Side-chain choices for a minibinder against a Colletotrichum protein

The target is an extracellular serine-rich protein from the fungus Colletotrichum, possibly a single domain of it.

Target sequence: MKLTAAFASFLATLAAAAPTPQEDDPAVVFGISFTYENGTFTDLFDVPETLSGYPVASNGIVTNVFIYPPGNNPARCAFLEPEPSRQGLGAVSIIHATTIELSPPGEVGFMQCNRT

The modelled site spans a nonpolar N-terminal helix, the proline-rich loop after it, and several strands with their connecting loops. The binder has 67 residues and two helices.

Starting binder: SLSFAEQAEQLREQFQPMFQIFLRRIREDFRRRGSSATEEEFEQEVRNAAEAMAKKFEIIVKALANQ

Predicted structure:
Amino acid sequence: MKLTAAFASFLATLAAAAPTPQEDDPAVVFGISFTYENGTFTDLFDVPETLSGYPVASNGIVTNVFIYPPGNNPARCAFLEPEPSRQGLGAVSIIHATTIELSPPGEVGFMQCNRT
Amino acid sequence: SLSFAEQAEQLREQFQPMFQIFLRRIREDFRRRGSSATEEEFEQEVRNAAEAMAKKFEIIVKALANQ
């Protein structure tokens, strides 16, 4: 029952023509959405680029994360449990929007995302 | 209670508005690129994001199927 390719094609059809270039205020942030064990998920939220742990508060056990790197630059993100554990839940190097499964799934207390 | 097919359809409907919000972010990023952005790059990035969202959908559906 995998309709993933058809669904991806349908989603892509929702796009309009490419926007006209224009200057805007710079925003160097990562777009993030957590997915929980029960199948619910967060809206897209911004996480700043940092070389240290940026505190976040998941509201439960996260199974996967959607990541949009700023400007489609090469980037790396890591995810950790909150204190006192700070156990690593996964890390990924990406060059465009990506969904990563956490291994293991867990509560996310910190994120560390930076361009590479 | 809803059947598996009905749960999957409700989930699919939730993803459409989420993807529209994400498309706004892609458009903003391409505006910031200025004259170096091309229509082909925009279209490829939309496809990449759609594939990432479809993977998110697949992971959730698999989790529902395993309950």

Everything said here about structures and binding comes from computational prediction, not measurement. Each candidate carries substitutions in the template, the best binder so far, which is initially the starting sequence.

1. Q: What does Leu11Ala do in helix 1? A: The ranking holds level, and the template stays. Alanine removes most of a nonpolar side chain, but neither version has a reliable placement on the target, so there are no contacts to compare.

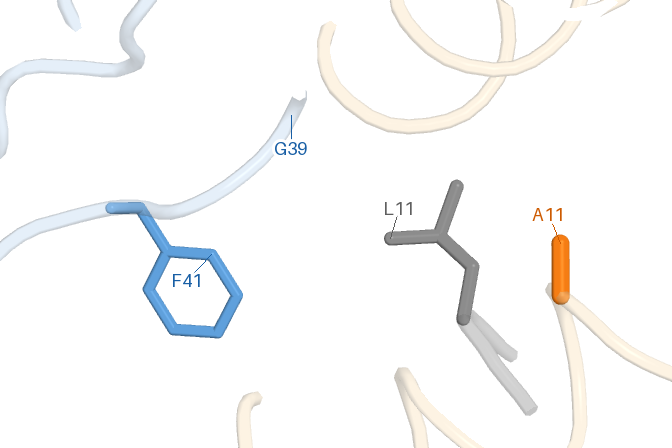
Leu11Ala near target Gly39 and Phe41, with the old side chain gray, the new one orange and target residues blue. Each close-up shows one of several predicted models, with close polar atoms joined by dashes; the text follows the consensus of the predictions, so the two can differ.

2. Q: How does Gln14Arg fare in helix 1? A: It ranks about the same and is not kept. The glutamine has no dependable position at the interface, while the longer arginine rests against target Phe41, a contact that brings no evident gain here.

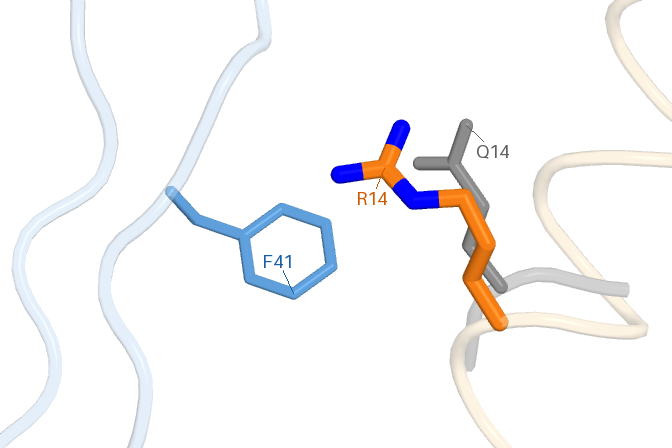
Gln14Arg beside target Phe41.

3. Q: What follows from Arg12Gly in helix 1 with Glu39Tyr in helix 2? A: The pair ranks lower and is dropped. Neither binder docks convincingly, so contacts offer no explanation. Glycine may loosen the helix, but its effect cannot be separated from the tyrosine's.

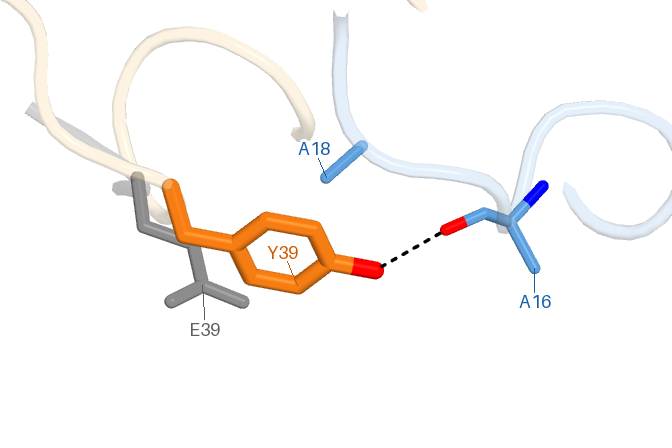
Glu39Tyr with target Ala16 and Ala18.

4. Q: What is the effect of Arg25Gly in helix 1? A: It is computed to be unfavorable, and the arginine stays. Placement is uncertain before and after. Losing a charged, helix-friendly residue for flexible glycine is a plausible cause.

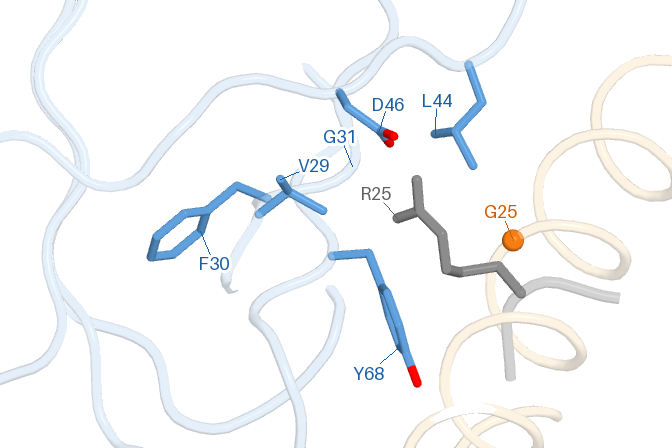
Arg25Gly with target Leu44, Asp46 and Tyr68.

5. Q: How do Arg31Leu in helix 1 and Phe57Asn in helix 2 perform together? A: They are expected to hurt and are discarded. One removes a charge and the other makes an aromatic position polar, but without a settled complex neither can be singled out.

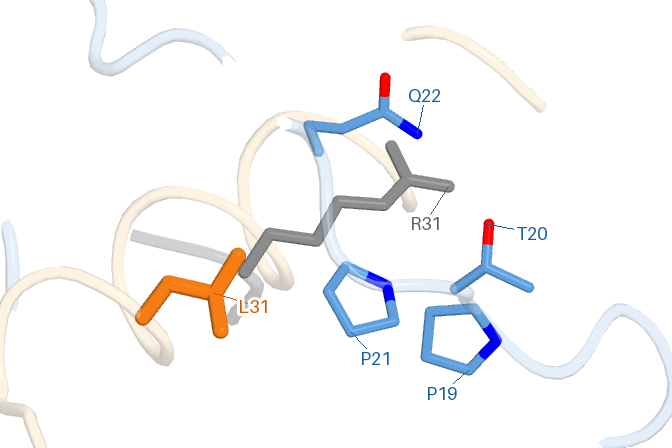
Arg31Leu near the target loop from Pro19 to Gln22.

6. Q: What happens with Phe19Gln in helix 1 plus Phe42Asp and Ala52Ile in helix 2? A: The candidate ranks below the template, and docking remains unresolved. Two aromatic side chains turn polar and a small one grows, any of which might disturb nonpolar packing.

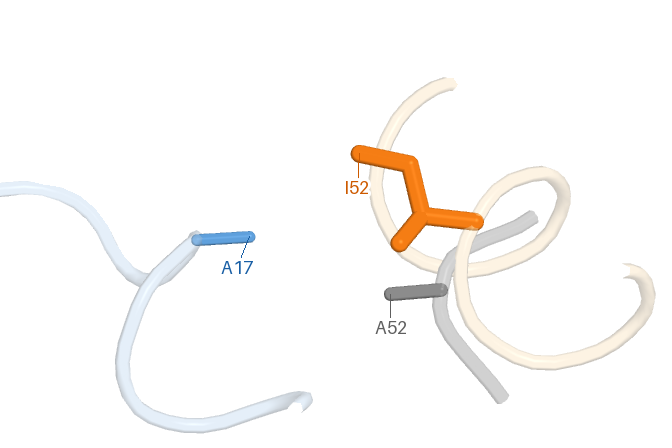
Ala52Ile near target Ala17, with the old binder laid onto the new pose.

7. Q: Where do Arg27Val and Arg31Asn in helix 1, with Lys56His in helix 2, leave the design? A: It ranks lower, so the template stands. All three substitutions reduce positive charge, which may suit this acidic target poorly, though no trustworthy contacts support that inference.

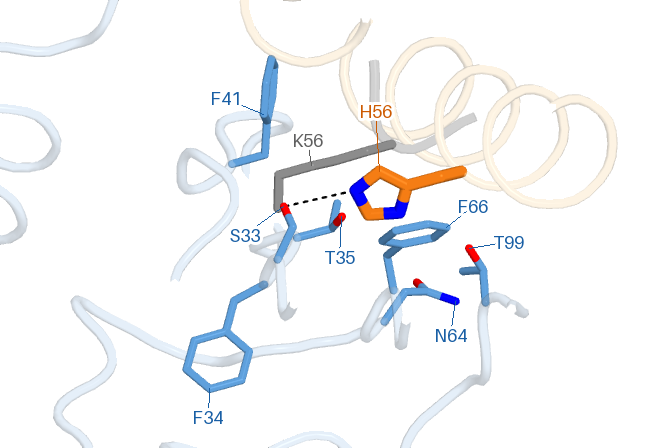
Lys56His with target Ser33, Thr35 and Phe41.

8. Q: What comes of Phe15Ile with Arg33Ala, both in helix 1? A: The combination is computed to be unfavorable and is set aside. An aromatic ring gives way to a beta-branched side chain and a charge disappears. With both binders uncertainly placed, the cause stays open.

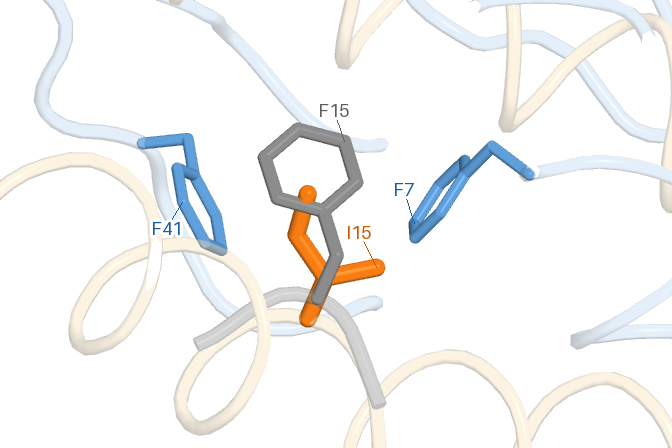
Phe15Ile with target Phe7 and Phe41.

9. Q: How do Gln14Arg and Phe15Leu in helix 1 fare with Glu45Asp in helix 2? A: The modelled interface improves, and this becomes the template. A defined complex replaces the uncertain one: binder Arg14 lies against target Phe41, Leu15 against target Phe7 and Phe41, and Asp45 hydrogen-bonds to target Asn72. Leucine may fit between those rings better than phenylalanine. Gln14Arg alone changes little, suggesting that one or both other substitutions matter, perhaps in combination with it.

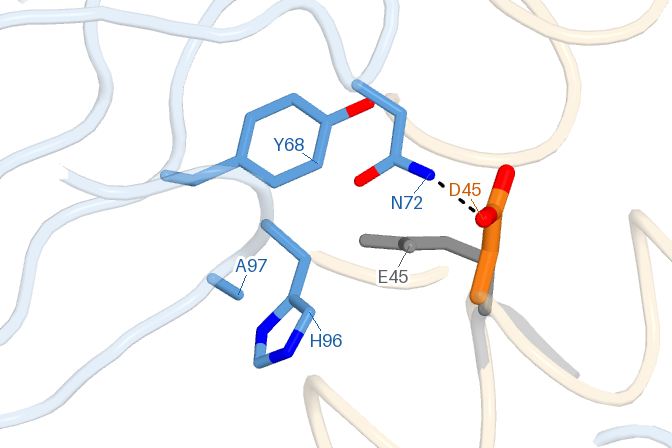
Glu45Asp with target Tyr68, Asn72 and His96.

10. Q: What does Phe22Val do in helix 1? A: The candidate ranks far higher and takes over as template. Phenylalanine contacts target Leu44, Phe66 and Tyr68, whereas valine keeps only the aromatic partners. Binder Arg25 now reaches target Tyr68 and binder Phe57 reaches target Leu3, although Asp45 loses its hydrogen bond to target Asn72. The smaller side chain probably lets the helices settle better against the strands.

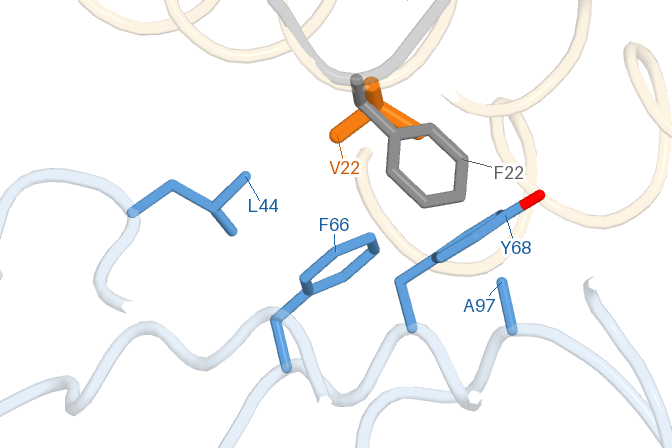
Phe22Val with target Leu44, Phe66 and Tyr68.

11. Q: How does Gln16Ile in helix 1 compare? A: It is computed to be neutral and is not adopted. Both side chains lean on target Phe10, so that contact apparently gains little from a more hydrophobic partner. Elsewhere, some contacts form and others break.

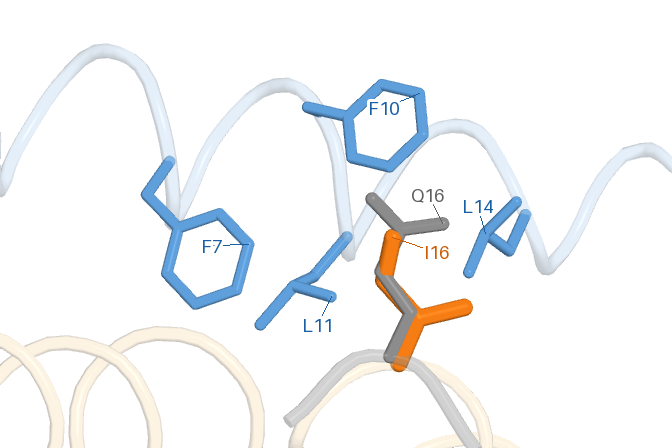
Gln16Ile with target Phe7, Phe10, Leu11 and Leu14.

12. Q: What results from Lys56Arg in helix 2? A: The ranking is essentially unchanged, and lysine stays. Lysine hydrogen-bonds to target Ser33 and Thr35 and touches target Phe41. Arginine keeps these contacts and adds bonds to the backbone of target Ser33 and Phe34, without predicted benefit.

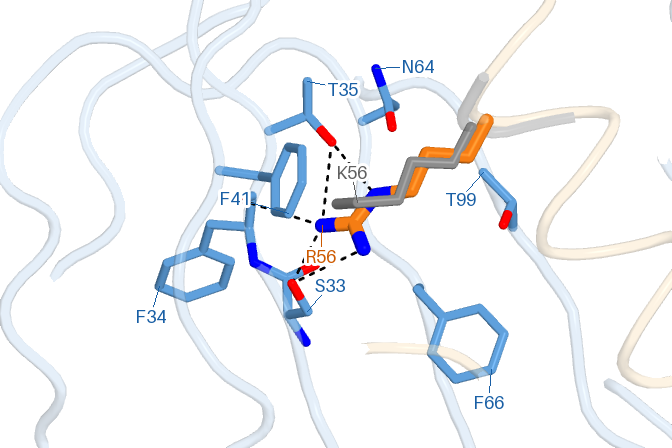
Lys56Arg with target Ser33, Phe34, Thr35 and Phe41.

13. Q: And Lys56Leu at the same position? A: This too ranks level, leaving the template in place. Leucine gives up the hydrogen bonds and simply rests on target Thr35. Since neither adding nor removing them matters much, these bonds appear dispensable.

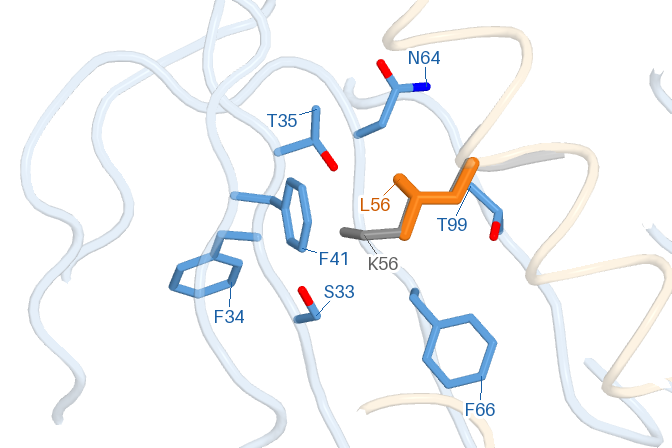
Lys56Leu with target Ser33, Thr35 and Phe41.

14. Q: What do Phe30Met in helix 1 and Ser35Met in the binder's loop bring? A: The modelled interface is about as good, and neither is kept. Phenylalanine meets target Ala18 and Pro19, and serine grazes target Pro21. Neither methionine holds a lasting contact, suggesting that this stretch of target loop contributes little.

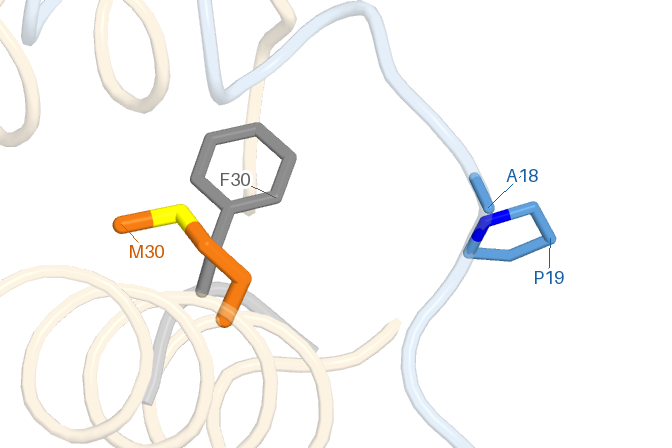
Phe30Met with target Ala18 and Pro19.

15. Q: How does Leu11Ala fare alongside Ile26Met, both in helix 1? A: The pair is expected to help and enters the template. Binder position 11 still touches target Phe41, and position 26 target Tyr68. Binder Lys55 gains a hydrogen bond to the backbone of target Thr99, while Arg25 leaves target Tyr68 and contacts with target Pro19 fade. Less bulk and more flexibility may ease the fit. The earlier Leu11Ala test uses a different template, so it cannot assign the credit.

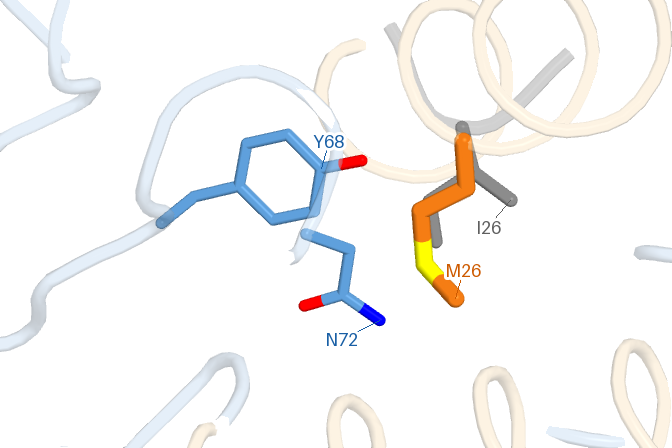
Ile26Met with target Tyr68 and Asn72.

16. Q: What follows from Arg33Thr in helix 1 with Phe57Leu in helix 2? A: The candidate ties roughly with the template, which stays. Binder position 33 has no consistent partner either way. At 57, contact shifts from target Phe7 to Met1, and helix 1 loses contacts with target Phe7 and Leu11. The contacts do not explain why this is tolerated.

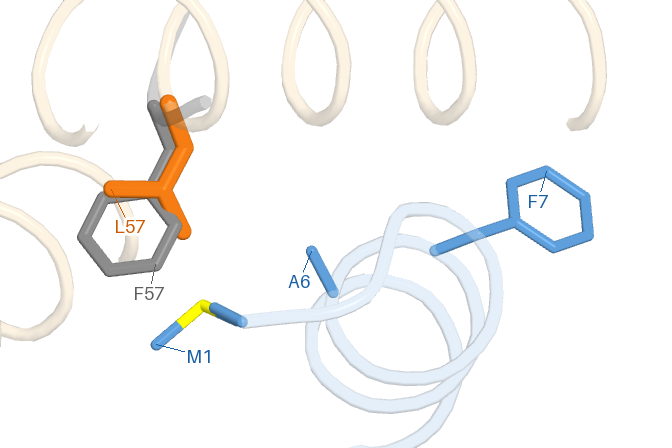
Phe57Leu with target Met1, Ala6 and Phe7.

17. Q: What happens with Met26Trp in helix 1 plus Ala52Ser and Glu58Tyr in helix 2? A: The modelled interface deteriorates sharply, and all three are rejected. Tryptophan retains target Tyr68 and adds a backbone hydrogen bond, while tyrosine meets target Leu3 where glutamate only brushes target Thr4. Serine touches target Ala97 but loses alanine's contacts with target Phe66 and Thr98 and its backbone bond to Thr99. Binder Ala11 and Arg14 also lose interactions with target Phe41. Added bulk or polarity may shift the binder, though no single substitution is isolated.

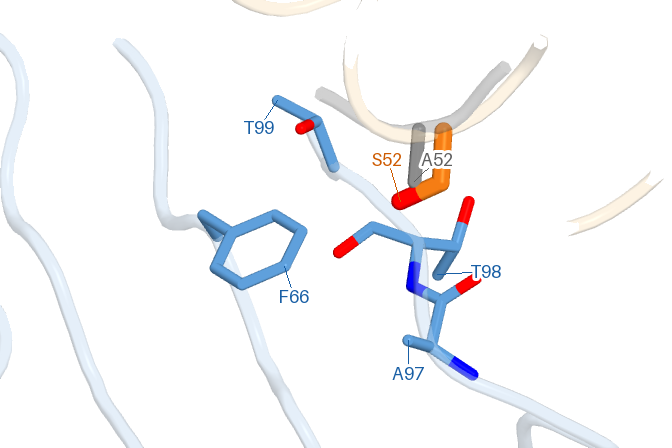
Ala52Ser with target Phe66, Ala97, Thr98 and Thr99.

18. Q: How do Asn48Met and Ala52Leu perform in helix 2? A: They rank lower and are not retained. Asparagine sits against target His96, whereas methionine only skims target Asn72. Leucine keeps target Phe66 but trades Thr98 and Thr99 for Ala97, and binder Lys55 also loses target Thr99. Leucine may be too large for this close approach, although methionine could share the blame.

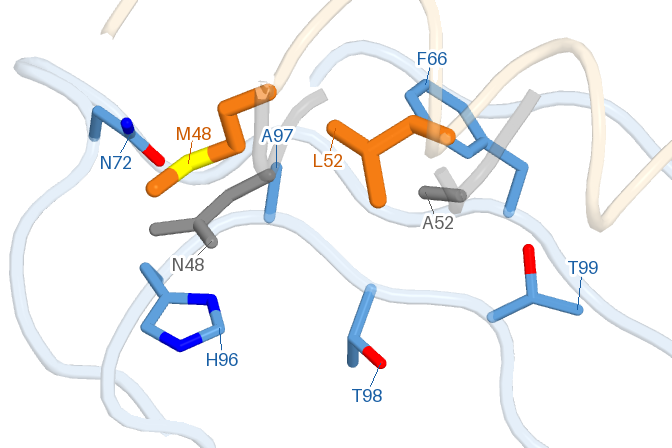
Ala52Leu and Asn48Met with target Phe66, Asn72 and His96 through Thr99.

The best design overall is candidate 15, which carries Leu11Ala, Gln14Arg, Phe15Leu, Phe22Val, Ile26Met and Glu45Asp. It ranks far above the start, and its interface is predicted with confidence.

Final binder: SLSFAEQAEQARERLQPMFQIVLRRMREDFRRRGSSATEEEFEQDVRNAAEAMAKKFEIIVKALANQ

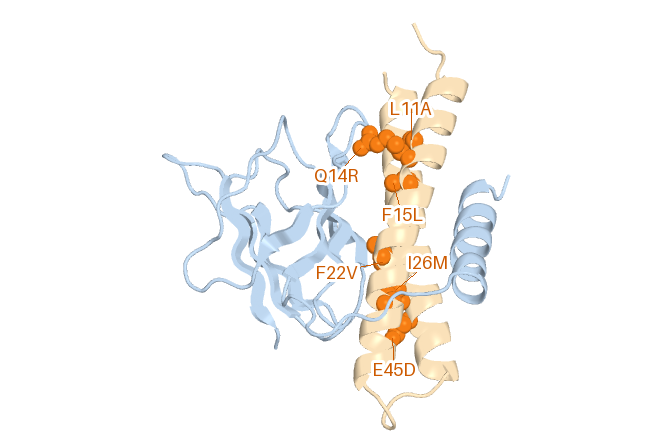
The final complex, with the target pale blue, the binder pale orange and side chains that differ from the start as orange spheres.

The predictions favor modestly sized nonpolar side chains against this target's aromatic residues. The clearest case is valine at binder position 22, facing target Phe66 and Tyr68. Supported only in combinations are flexible Met26 on target Tyr68, and Ala11, Leu15 and Arg14 around target Phe41, with the arginine also forming a salt bridge to target Asp43. Binder Phe19, Leu23 and Met53 cover the target helix, and binder Arg25 pairs with target Asp46.

The predictions also favor keeping a small alanine at binder position 52, beside target Phe66 and Thr98: every candidate replacing it ranks lower, though always with other substitutions present. Binder positions 16 and 56 tolerate the alternatives tried. The models argue against phenylalanine at 22, glycine within helix 1, and treating extra hydrogen bonds as a substitute for good fit.